Biochemist: The target is a DJ-1/PfpI domain-containing protein from Myroides.

Target sequence: MTTTNRPLNVAFIIFDQVEVLDLNGPLDVFVKANVLKPNSYNHYLVSATKEIVKTEANTTLIVPQYSFEDCPTPDIILLPGANPDIVMNYLQDEYFQNTYTSWIVNQHQQGALLFTVCTGSLLMSNTDVFDGLEITTHFMALEALKQATPKAKIVTGVRYVDQDTVLTTAGITAGIDGALYLVSKQLGEEMGQTITQLFEYKS

Starting nanobody, numbered sequentially: QVQLVESGGGLVQPGRSLRLSCAASGYIVSFGSSAWYRQAPGKQRELVASINYFGILEYADSVKGRFTISRDNGKNTVYLQMNSLKPEDTAVYYCNVGKDRYWGQGTQVTVSS

Predicted starting complex, target first:
């Protein structure tokens, strides 16, 4: 993947009870990419509104930088996951489906890469974005994803699966693996290796 | 929408067994949390048994060793096996999924001679 003459827009989707590391692990990879090569990414936190978001167990309070109405057009959408009961609740929540899910599908259809972390893939189960693709998720959600996305092939035993328009990862720290992979693909293998060393990360 | 349909309740003699079933639609039983609660007339609803999304089981002290919560993922169904039933087990039993979020309408269990 070649770099452009402008930063790539990376929309980090946040919502109440989002898993802490699913969001922040990959986010920090993109932050460090910009430290090493300025202006590579324009990463931002976005939600349906600008109301404060509380992460899992209300451990972190986040003010979204944008809402879906006023954010830059994304080149990459990162969708983190949540615990199983929260994911199932959002799948049945008309507001979430009509705001978060609808916006993600629309942007993906216009060319944004969909990068899901952990159970983030399951959050997209009411859509057809995975039809005909190989995908993965957190190991506890593999059977649920299989049932919910029968037109996709569920891959197990891997940290991530790249299908060009979609990148899915296994649970929690595997989101870091996916982000390092994507940064390596977009900015070169040396960049990914340098960030890995900077993180002291052993996958 | 999430729908929970309980069945298996009824009138039974002390010392006998019943198996309650809760068929779920719109909620993946194997993925999330499931529980059974009960409410006797004039009393507050109380937890009987639960299985959380990690598979960790919890039972009320009054039913330990007699009741077992389980799930059949193929049928998307939650069960409560109730052995050695006592008159004090008489109550309406409610299926719950989503950690207090979704509730069935209840099934009556009456333990009486």
């Amino acid at each position: 993947m070649t770099t452009t003459n402008r930063p790539l827009n990376v929309a980090f989707i946040i919502f109440d009870q989002v898993e802490v590391l699913d969001l922040n692990g990959p986010l920090d990879v993109f932050v460090k990419a910009n430290v090493l090569k300025p202006n590579s990414y324009n990463h931002y936190l976005v939600s349906a509104t600008k109301e404060i978001v509380k992460t899992e167990a209300n451990t972190t309070l986040i003010v979204p930088q944008y809402s879906f109405e006023d954010c830059p057009t994304p080149d990459i959408i990162l969708l983190p996951g949540a615990n199983p009961d929260i994911v199932m609740n959002y799948l049945q929540d008309e507001y979430f489906q009509n705001t978060y899910t609808s916006w993600i599908v629309n942007q993906h259809q216009q060319g944004a890469l969909l990068f899901t972390v952990c159970t983030g893939s399951l959050l997209m189960s009411n859509t057809d974005v995975f039809d005909g693709l190989e995908i993965t998720t957190h190991f506890m959600a593999l059977e649920a994803l299989k049932q919910a996305t029968p037109k996709a092939k569920i891959v197990t035993g891997v940290r991530y699966v790249d299908q060009d328009t979609v990148l899915t990862t296994a649970g929690i720290t595997a989101g870091i693996d996916g982000a390092l992979y994507l940064v390596s693909k977009q900015l070169g293998e040396e960049m990914g290796q340098t960030i890995t060393q900077l993180f002291e990360y052993k996958s | 929408q999430v729908q929970l349909v309980e069945s298996g309740g009824g009138l039974v003699q002390p010392g006998r067994s019943l198996r309650l079933s809760c068929a779920a639609s719109g909620y993946i039983v194997s993925f999330g949390s499931s529980a059974w609660y009960r409410q006797a007339p004039g009393k507050q609803r109380e937890l009987v048994a639960s299985i959380n999304y990690f598979g960790i089981l919890e039972y009320a002290d009054s039913v330990k060793g007699r009741f077992t919560i389980s799930r059949d993922n193929g049928k998307n169904t939650v069960y409560l096996q109730m052995n050695s039933l006592k008159p004090e087990d008489t109550a309406v039993y409610y299926c719950n999924v989503g950690k207090d979020r979704y509730w069935g309408q209840g099934t009556q269990v009456t333990v009486s001679s």

Structural biologist: Every structure and effect here is a model's prediction, untested by experiment.

Biochemist: The first candidate changes the binder's Ile28 to Leu and Tyr102 to Asp. What happens?

Structural biologist: It ranks far worse, with no reliable binding pose. Ile28 in CDR1 rests against target Met88 and Ala144, while Tyr102 in CDR3 grazes target Asn89 and Gln92. Trading a ring for a charge is the more drastic substitution, but either could be responsible.

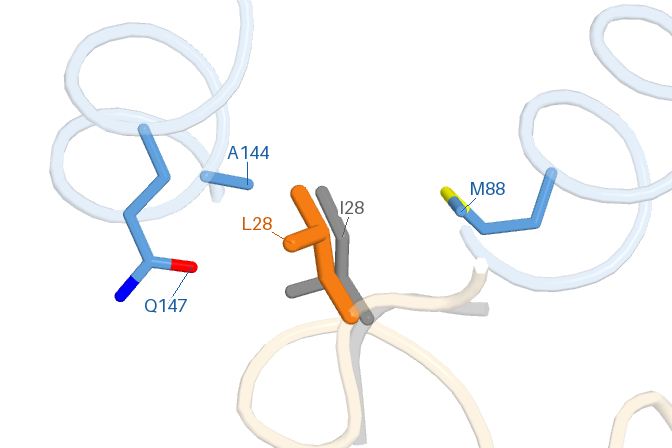
Ile28 to Leu near target Met88, Ala144 and Gln147, with the old side chain gray, the new orange and target residues blue. These views use one predicted model apiece and draw its polar contacts as dashes; the text counts only contacts that most of the models share.

Biochemist: What about Ser33 to Thr with Gly98 to Gln?

Structural biologist: Predicted affinity is much lower, and the placement becomes uncertain. Ser33 in CDR1 hydrogen-bonds to target Asp85 through both backbone and side chain, and Gly98 in CDR3 lies nearby. Threonine keeps the hydroxyl, but added bulk at either position may crowd the aspartate.

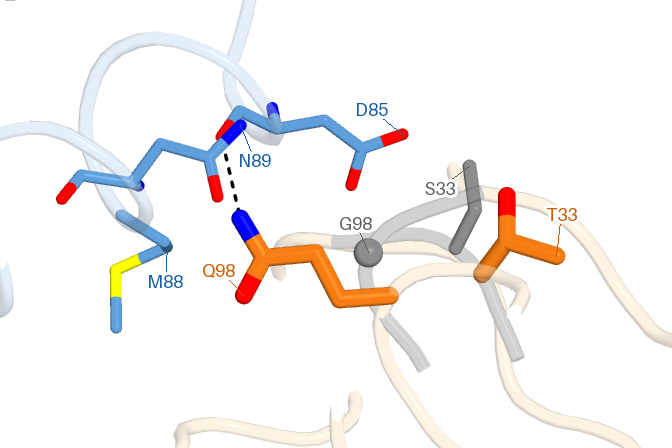
Ser33 to Thr and Gly98 to Gln by target Asp85, Met88 and Asn89.

Biochemist: And Phe31 to Met with Leu57 to Ile?

Structural biologist: These are expected to hurt badly, leaving no dependable complex. Phe31 in CDR1 fills a largely hydrophobic pocket of target Pro84, Val87, Met88, Thr119, Leu122, Met140, Ala141 and Ala144. Leu57 in CDR2 makes no lasting contact, so I suspect flexible methionine replaces the flat ring poorly.

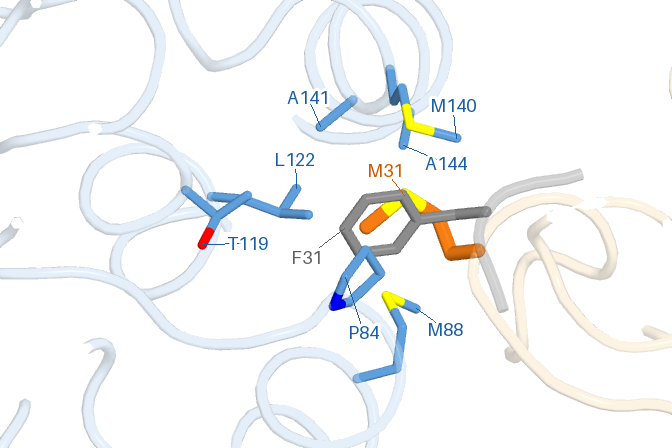
Phe31 to Met among target Pro84, Met88, Leu122 and Met140.

Biochemist: How do Ser33 to Ala and Lys99 to Thr fare?

Structural biologist: They are far inferior by the score, with no settled pose. Alanine lacks the hydroxyl that bonds to target Asp85, and threonine removes a CDR3 positive charge at that acid's edge. Either loss could matter.

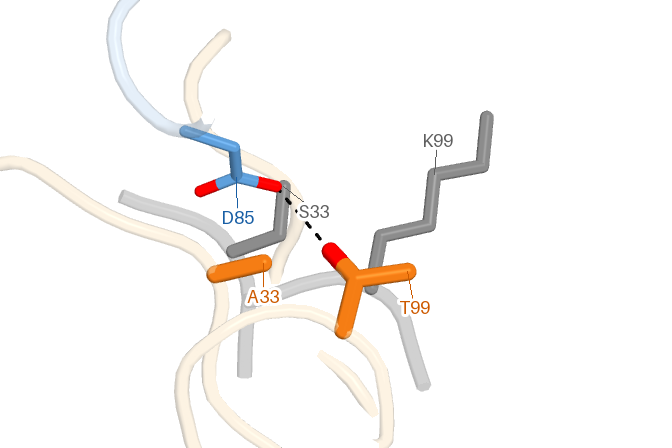
Ser33 to Ala and Lys99 to Thr beside target Asp85.

Biochemist: Next come Phe54 to Leu and Arg101 to Val.

Structural biologist: The predicted effect is positive, making this the running best. Leu54 in CDR2 keeps the contact with target Met140, and Val101 in CDR3 keeps the one with target Asn89. Binder Phe31 loses target Thr119, and binder Tyr53 loses target Asp85. Compact side chains may fit more easily, but the contacts don't explain the gain.

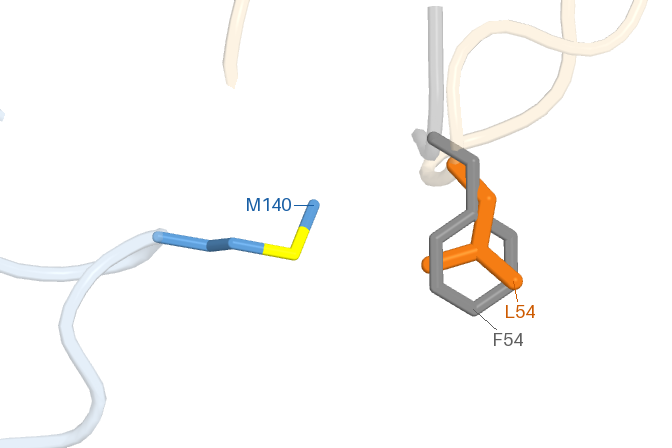
Phe54 to Leu next to target Met140.

Biochemist: With those carried forward, what do Tyr27 to Arg and Gly32 to Tyr do?

Structural biologist: The candidate ranks worse. Tyr27 in CDR1 hydrogen-bonds to target Asp85 and leans on target Met88, whereas arginine only brushes target Gln147. Tyr32 builds on glycine's faint contacts, meeting target Pro84 and Met88. However, binder Gly26 switches its backbone bond from target Gln92 to Gln147, and Ile28 leaves target Ala144, suggesting an unfavorable loop shift.

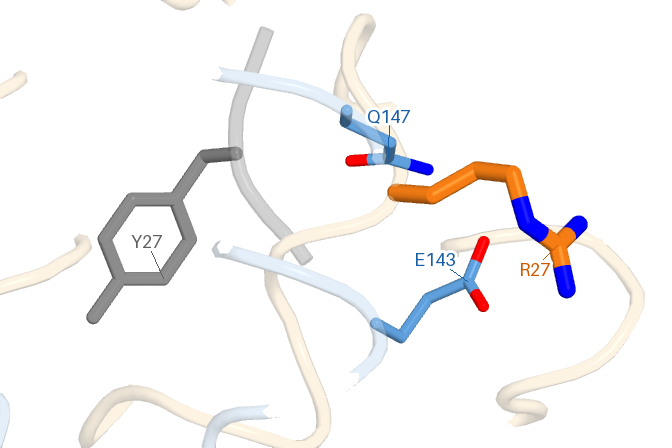
Tyr27 to Arg near target Glu143 and Gln147, with the old binder overlaid on the new pose.

Biochemist: Suppose Ile28 to Leu comes with Lys99 to Leu.

Structural biologist: Predicted affinity is essentially unchanged, so neither is kept. Leu28 holds target Ala144 but loses Met88, while Leu99 lies closer against target Asp85 than lysine does. This tolerance points toward Asp102 as the first candidate's problem, though the backgrounds differ.

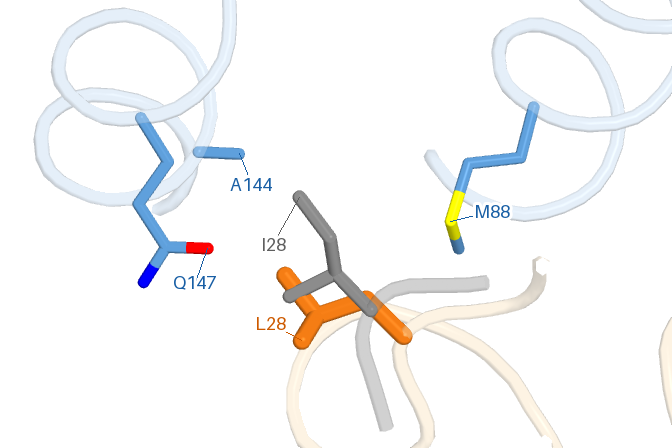
Ile28 to Leu by target Met88, Ala144 and Gln147.

Biochemist: What of Phe31 to Met with Gly32 to Ser?

Structural biologist: That ranks much worse and yields no trustworthy pose. The pocket again loses its ring, and serine adds a side chain where glycine skims target Pro84 and Asp85. Both could contribute.

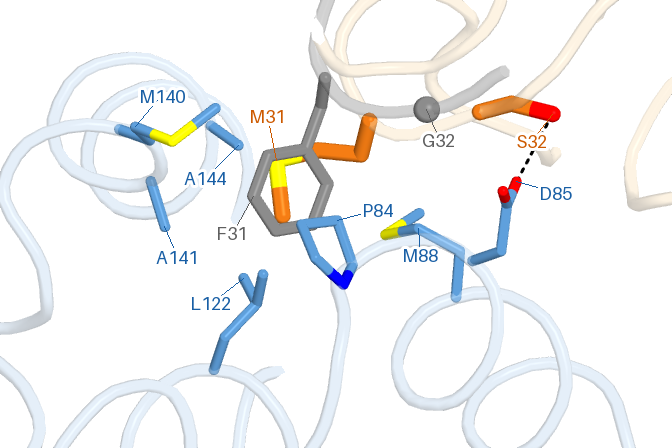
Phe31 to Met and Gly32 to Ser near target Pro84, Asp85 and Met88.

Biochemist: Now Gly26 to Leu, Ser33 to Phe and Tyr53 to Leu?

Structural biologist: The predicted effect is strongly negative, and the docking is unresolved. Gly26 in CDR1 makes a backbone hydrogen bond to target Gln92, and Tyr53 in CDR2 covers target Asn83 and Pro84. Both could suffer, but my main suspect is Phe33, a large ring replacing the hydroxyl at target Asp85.

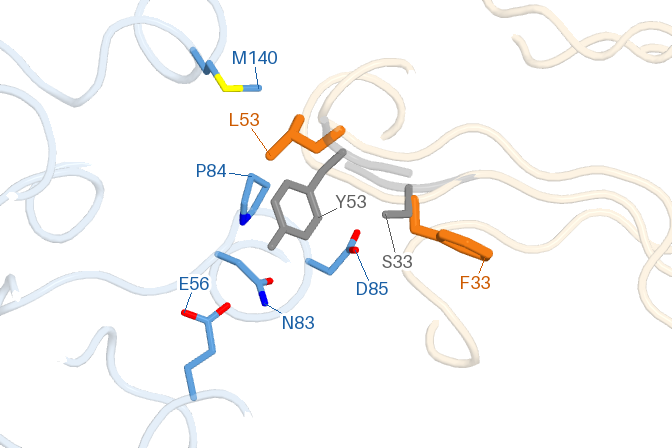
Tyr53 to Leu and Ser33 to Phe near target Asn83, Pro84 and Asp85, with the variant overlaid on the earlier pose.

Biochemist: How about Gly26 to Asn and Phe31 to Trp?

Structural biologist: These are expected to help, and they join the running best. Asn26 loses the backbone bond and only grazes target Gln92. Trp31 gains target Val87 and Thr119 while giving up Met140. The larger ring may fill the pocket well, although its contribution can't be separated from the asparagine's.

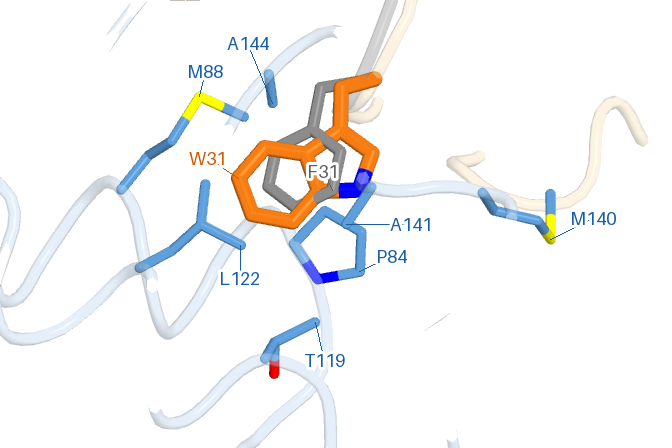
Trp replacing Phe31 among target Pro84, Met88, Thr119 and Leu122.

Biochemist: Then Gly32 to Phe, Tyr53 to Arg and Tyr102 to Phe?

Structural biologist: Predicted affinity is far lower, without a credible pose. In the running best, Tyr53 hydrogen-bonds to target Glu56 and Tyr102 to target Asn89. Both hydroxyls disappear, along with the ring over target Pro84, while Phe32 adds bulk nearby. No single cause stands out.

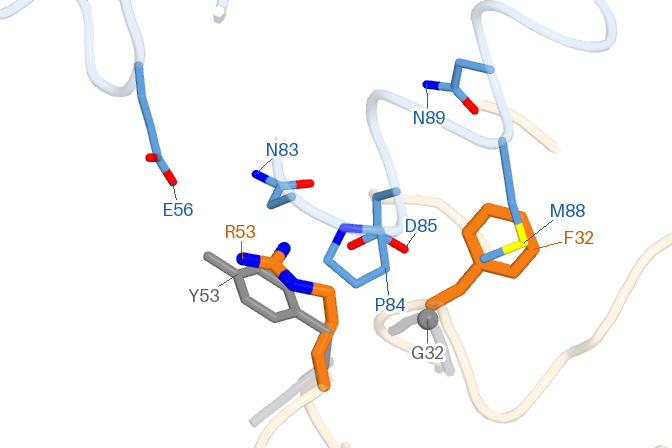
Tyr53 to Arg and Gly32 to Phe near target Glu56, Pro84 and Asp85, with the variant overlaid on the earlier pose.

Biochemist: What follows from Asn26 to Gly, Trp31 to Met and Ser33 to Arg?

Structural biologist: The candidate is greatly inferior by the score and cannot be placed reliably. Glycine restores a previously tolerated residue near target Gln92. More likely, methionine underfills the pocket, or arginine, despite its complementary charge, is too long to copy serine's bonding to target Asp85.

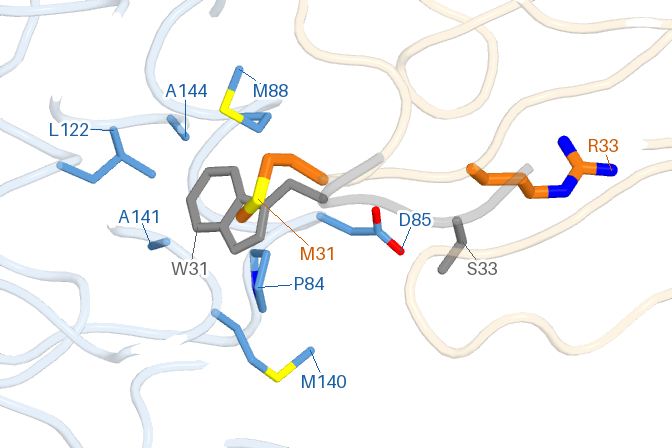
Trp31 to Met and Ser33 to Arg near target Asp85, Met88 and Leu122.

Biochemist: And Trp31 to Tyr with Gly98 to Ala?

Structural biologist: Predicted affinity is lower. Tyr31 stays in the pocket, gaining target Met140 but losing Val87 and Thr119, and its hydroxyl may suit these greasy surroundings poorly. Ala98 moves from glycine's light contact with target Asp85 to meet Met88. Meanwhile, binder Ile28 loses that methionine, and Tyr27 loses its bond to target Asp85.

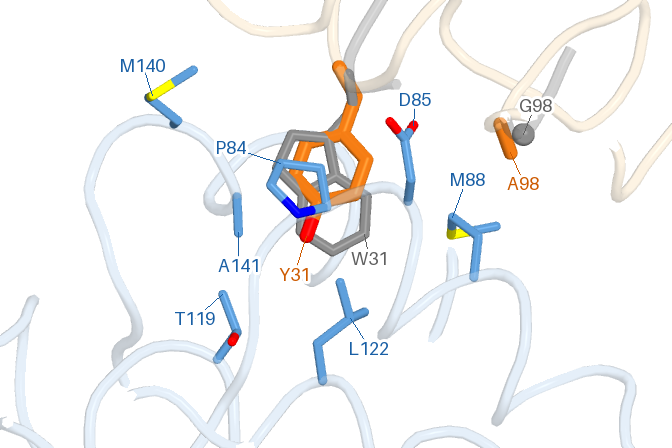
Trp31 to Tyr and Gly98 to Ala near target Pro84, Asp85 and Met88.

Biochemist: Consider Gly32 to Asp and Gly98 to Leu.

Structural biologist: They are expected to hurt severely, and no convincing pose remains. Both glycines sit near target Asp85. An added acid could repel it, and leucine could crowd it.

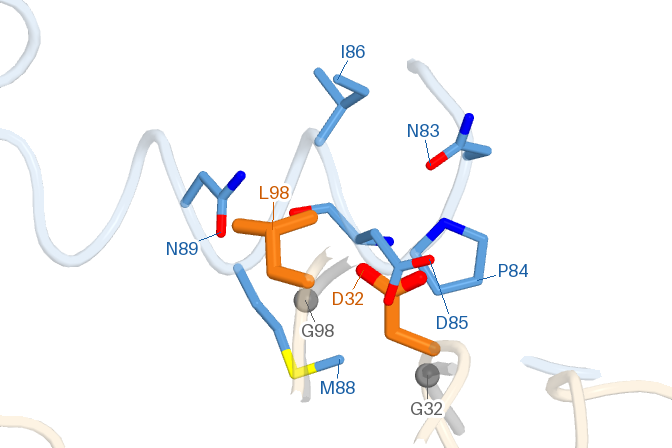
Gly32 to Asp and Gly98 to Leu around target Asp85 and Met88, with the variant overlaid on the earlier pose.

Biochemist: What if Trp31 to Tyr comes with Gly98 to Arg?

Structural biologist: It ranks far worse, with the binding mode undetermined. Tyr31 still gives a pose alongside Ala98, so the extra damage traces to arginine. Space near target Asp85 seems to matter more here than opposite charge.

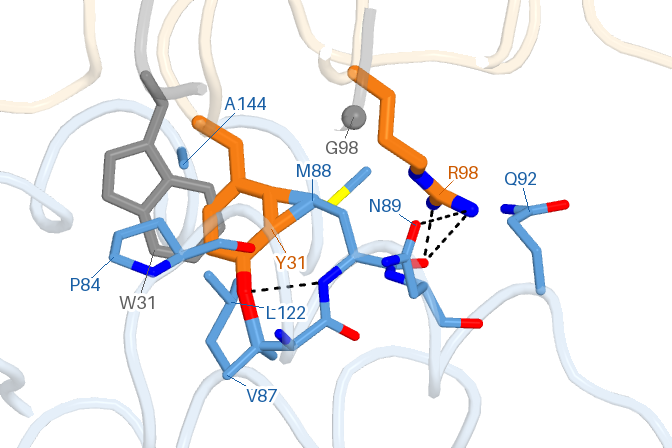
Trp31 to Tyr and Gly98 to Arg near target Pro84, Met88 and Asn89.

Biochemist: How do Tyr27 to Asn and Tyr102 to Trp compare?

Structural biologist: Their predicted effect is negative. Asn27 abandons target Asp85 and Met88 and hydrogen-bonds to Gln147. Trp102 trades the bond to target Asn89 for contact with Met88 and Gln92, and binder Ile28 loses target Ala144. The new contacts apparently don't repay the losses.

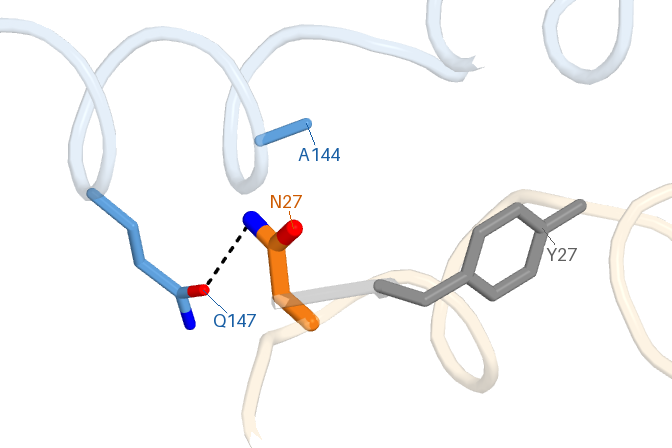
Tyr27 to Asn by target Ala144 and Gln147, with the old binder overlaid on the new pose.

Biochemist: What about Val29 to Thr, Trp31 to Phe and Glu58 to Asp?

Structural biologist: This is superior by the score and becomes the running best. Phe31 keeps tryptophan's pocket contacts except target Thr119. Positions 29 in CDR1 and 58 in CDR2 have no persistent contact before or after. Binder Tyr27 moves from target Asp85 and Met88 to Ala144 and Gln147, bonding to the latter through the backbone. The loop may settle better, but no single substitution earns the credit.

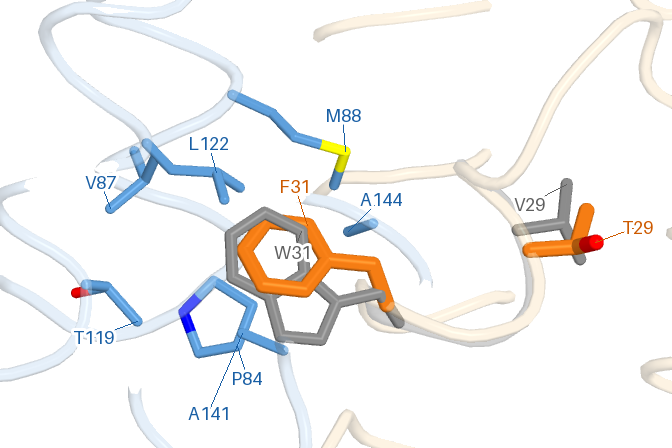
Trp31 to Phe and Val29 to Thr, with target Pro84, Val87, Met88 and Leu122.

Biochemist: And Ser33 to His, Leu54 to Phe and Val97 to Trp?

Structural biologist: Predicted affinity is much lower, with no well-defined complex. Phe54 is tolerated beside target Met140 in the starting design. That points toward histidine disrupting the bonds to target Asp85, or tryptophan crowding CDR3 where valine just reaches target Met88.

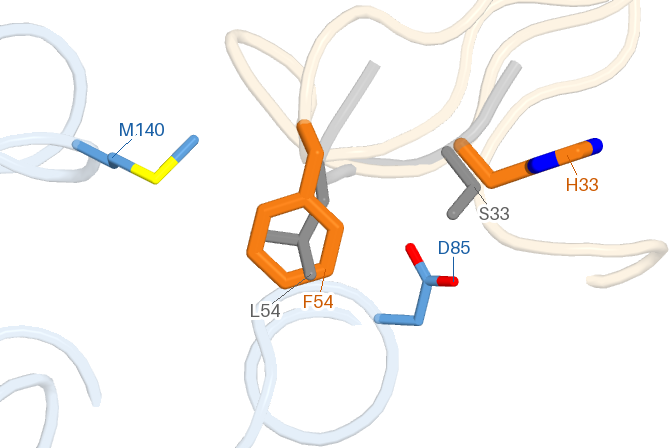
Ser33 to His and Leu54 to Phe by target Asp85 and Met140.

Biochemist: Which design is best overall?

Structural biologist: The one carrying Asn26, Thr29, Leu54, Asp58 and Val101, with Phe31 restored. It ranks far better than the start, and its predicted interface is confident.

Final sequence: QVQLVESGGGLVQPGRSLRLSCAASNYITSFGSSAWYRQAPGKQRELVASINYLGILDYADSVKGRFTISRDNGKNTVYLQMNSLKPEDTAVYYCNVGKDVYWGQGTQVTVSS

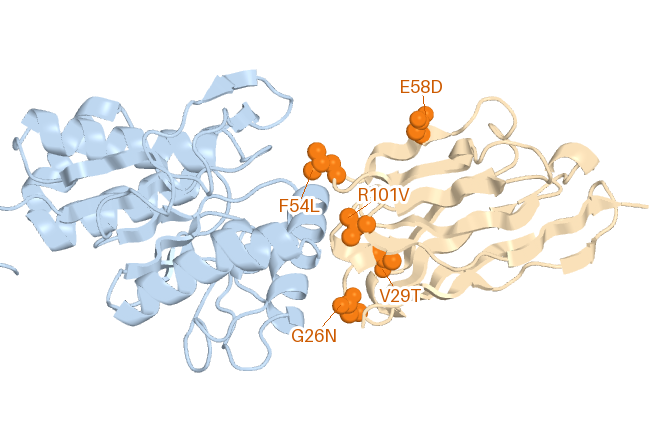
The final complex, with the target pale blue, the binder pale orange and side chains differing from the start as orange spheres.

Biochemist: So what does this target want from a binder?

Structural biologist: The predictions favor phenylalanine or tryptophan at binder position 31, in the pocket of target Pro84, Val87, Met88, Leu122, Ala141 and Ala144, and a small hydroxyl, Ser33, bonding to target Asp85.

Around that core, they favor binder Tyr27 against target Ala144, Gln147 and Ala148, aliphatic Ile28 at target Met88, Tyr53 over target Asn83 and Pro84, and Leu54 at target Met140. Binder Val101 and Tyr102 cover target Met88 and Gln92, with the tyrosine hydrogen-bonding to Gln92.

They disfavor methionine or tyrosine at binder position 31, replacing Ser33 or the contacting tyrosines, and adding side chains at Gly32 or Gly98. Since the substitutions come in groups, the firmest warnings are the recurring patterns.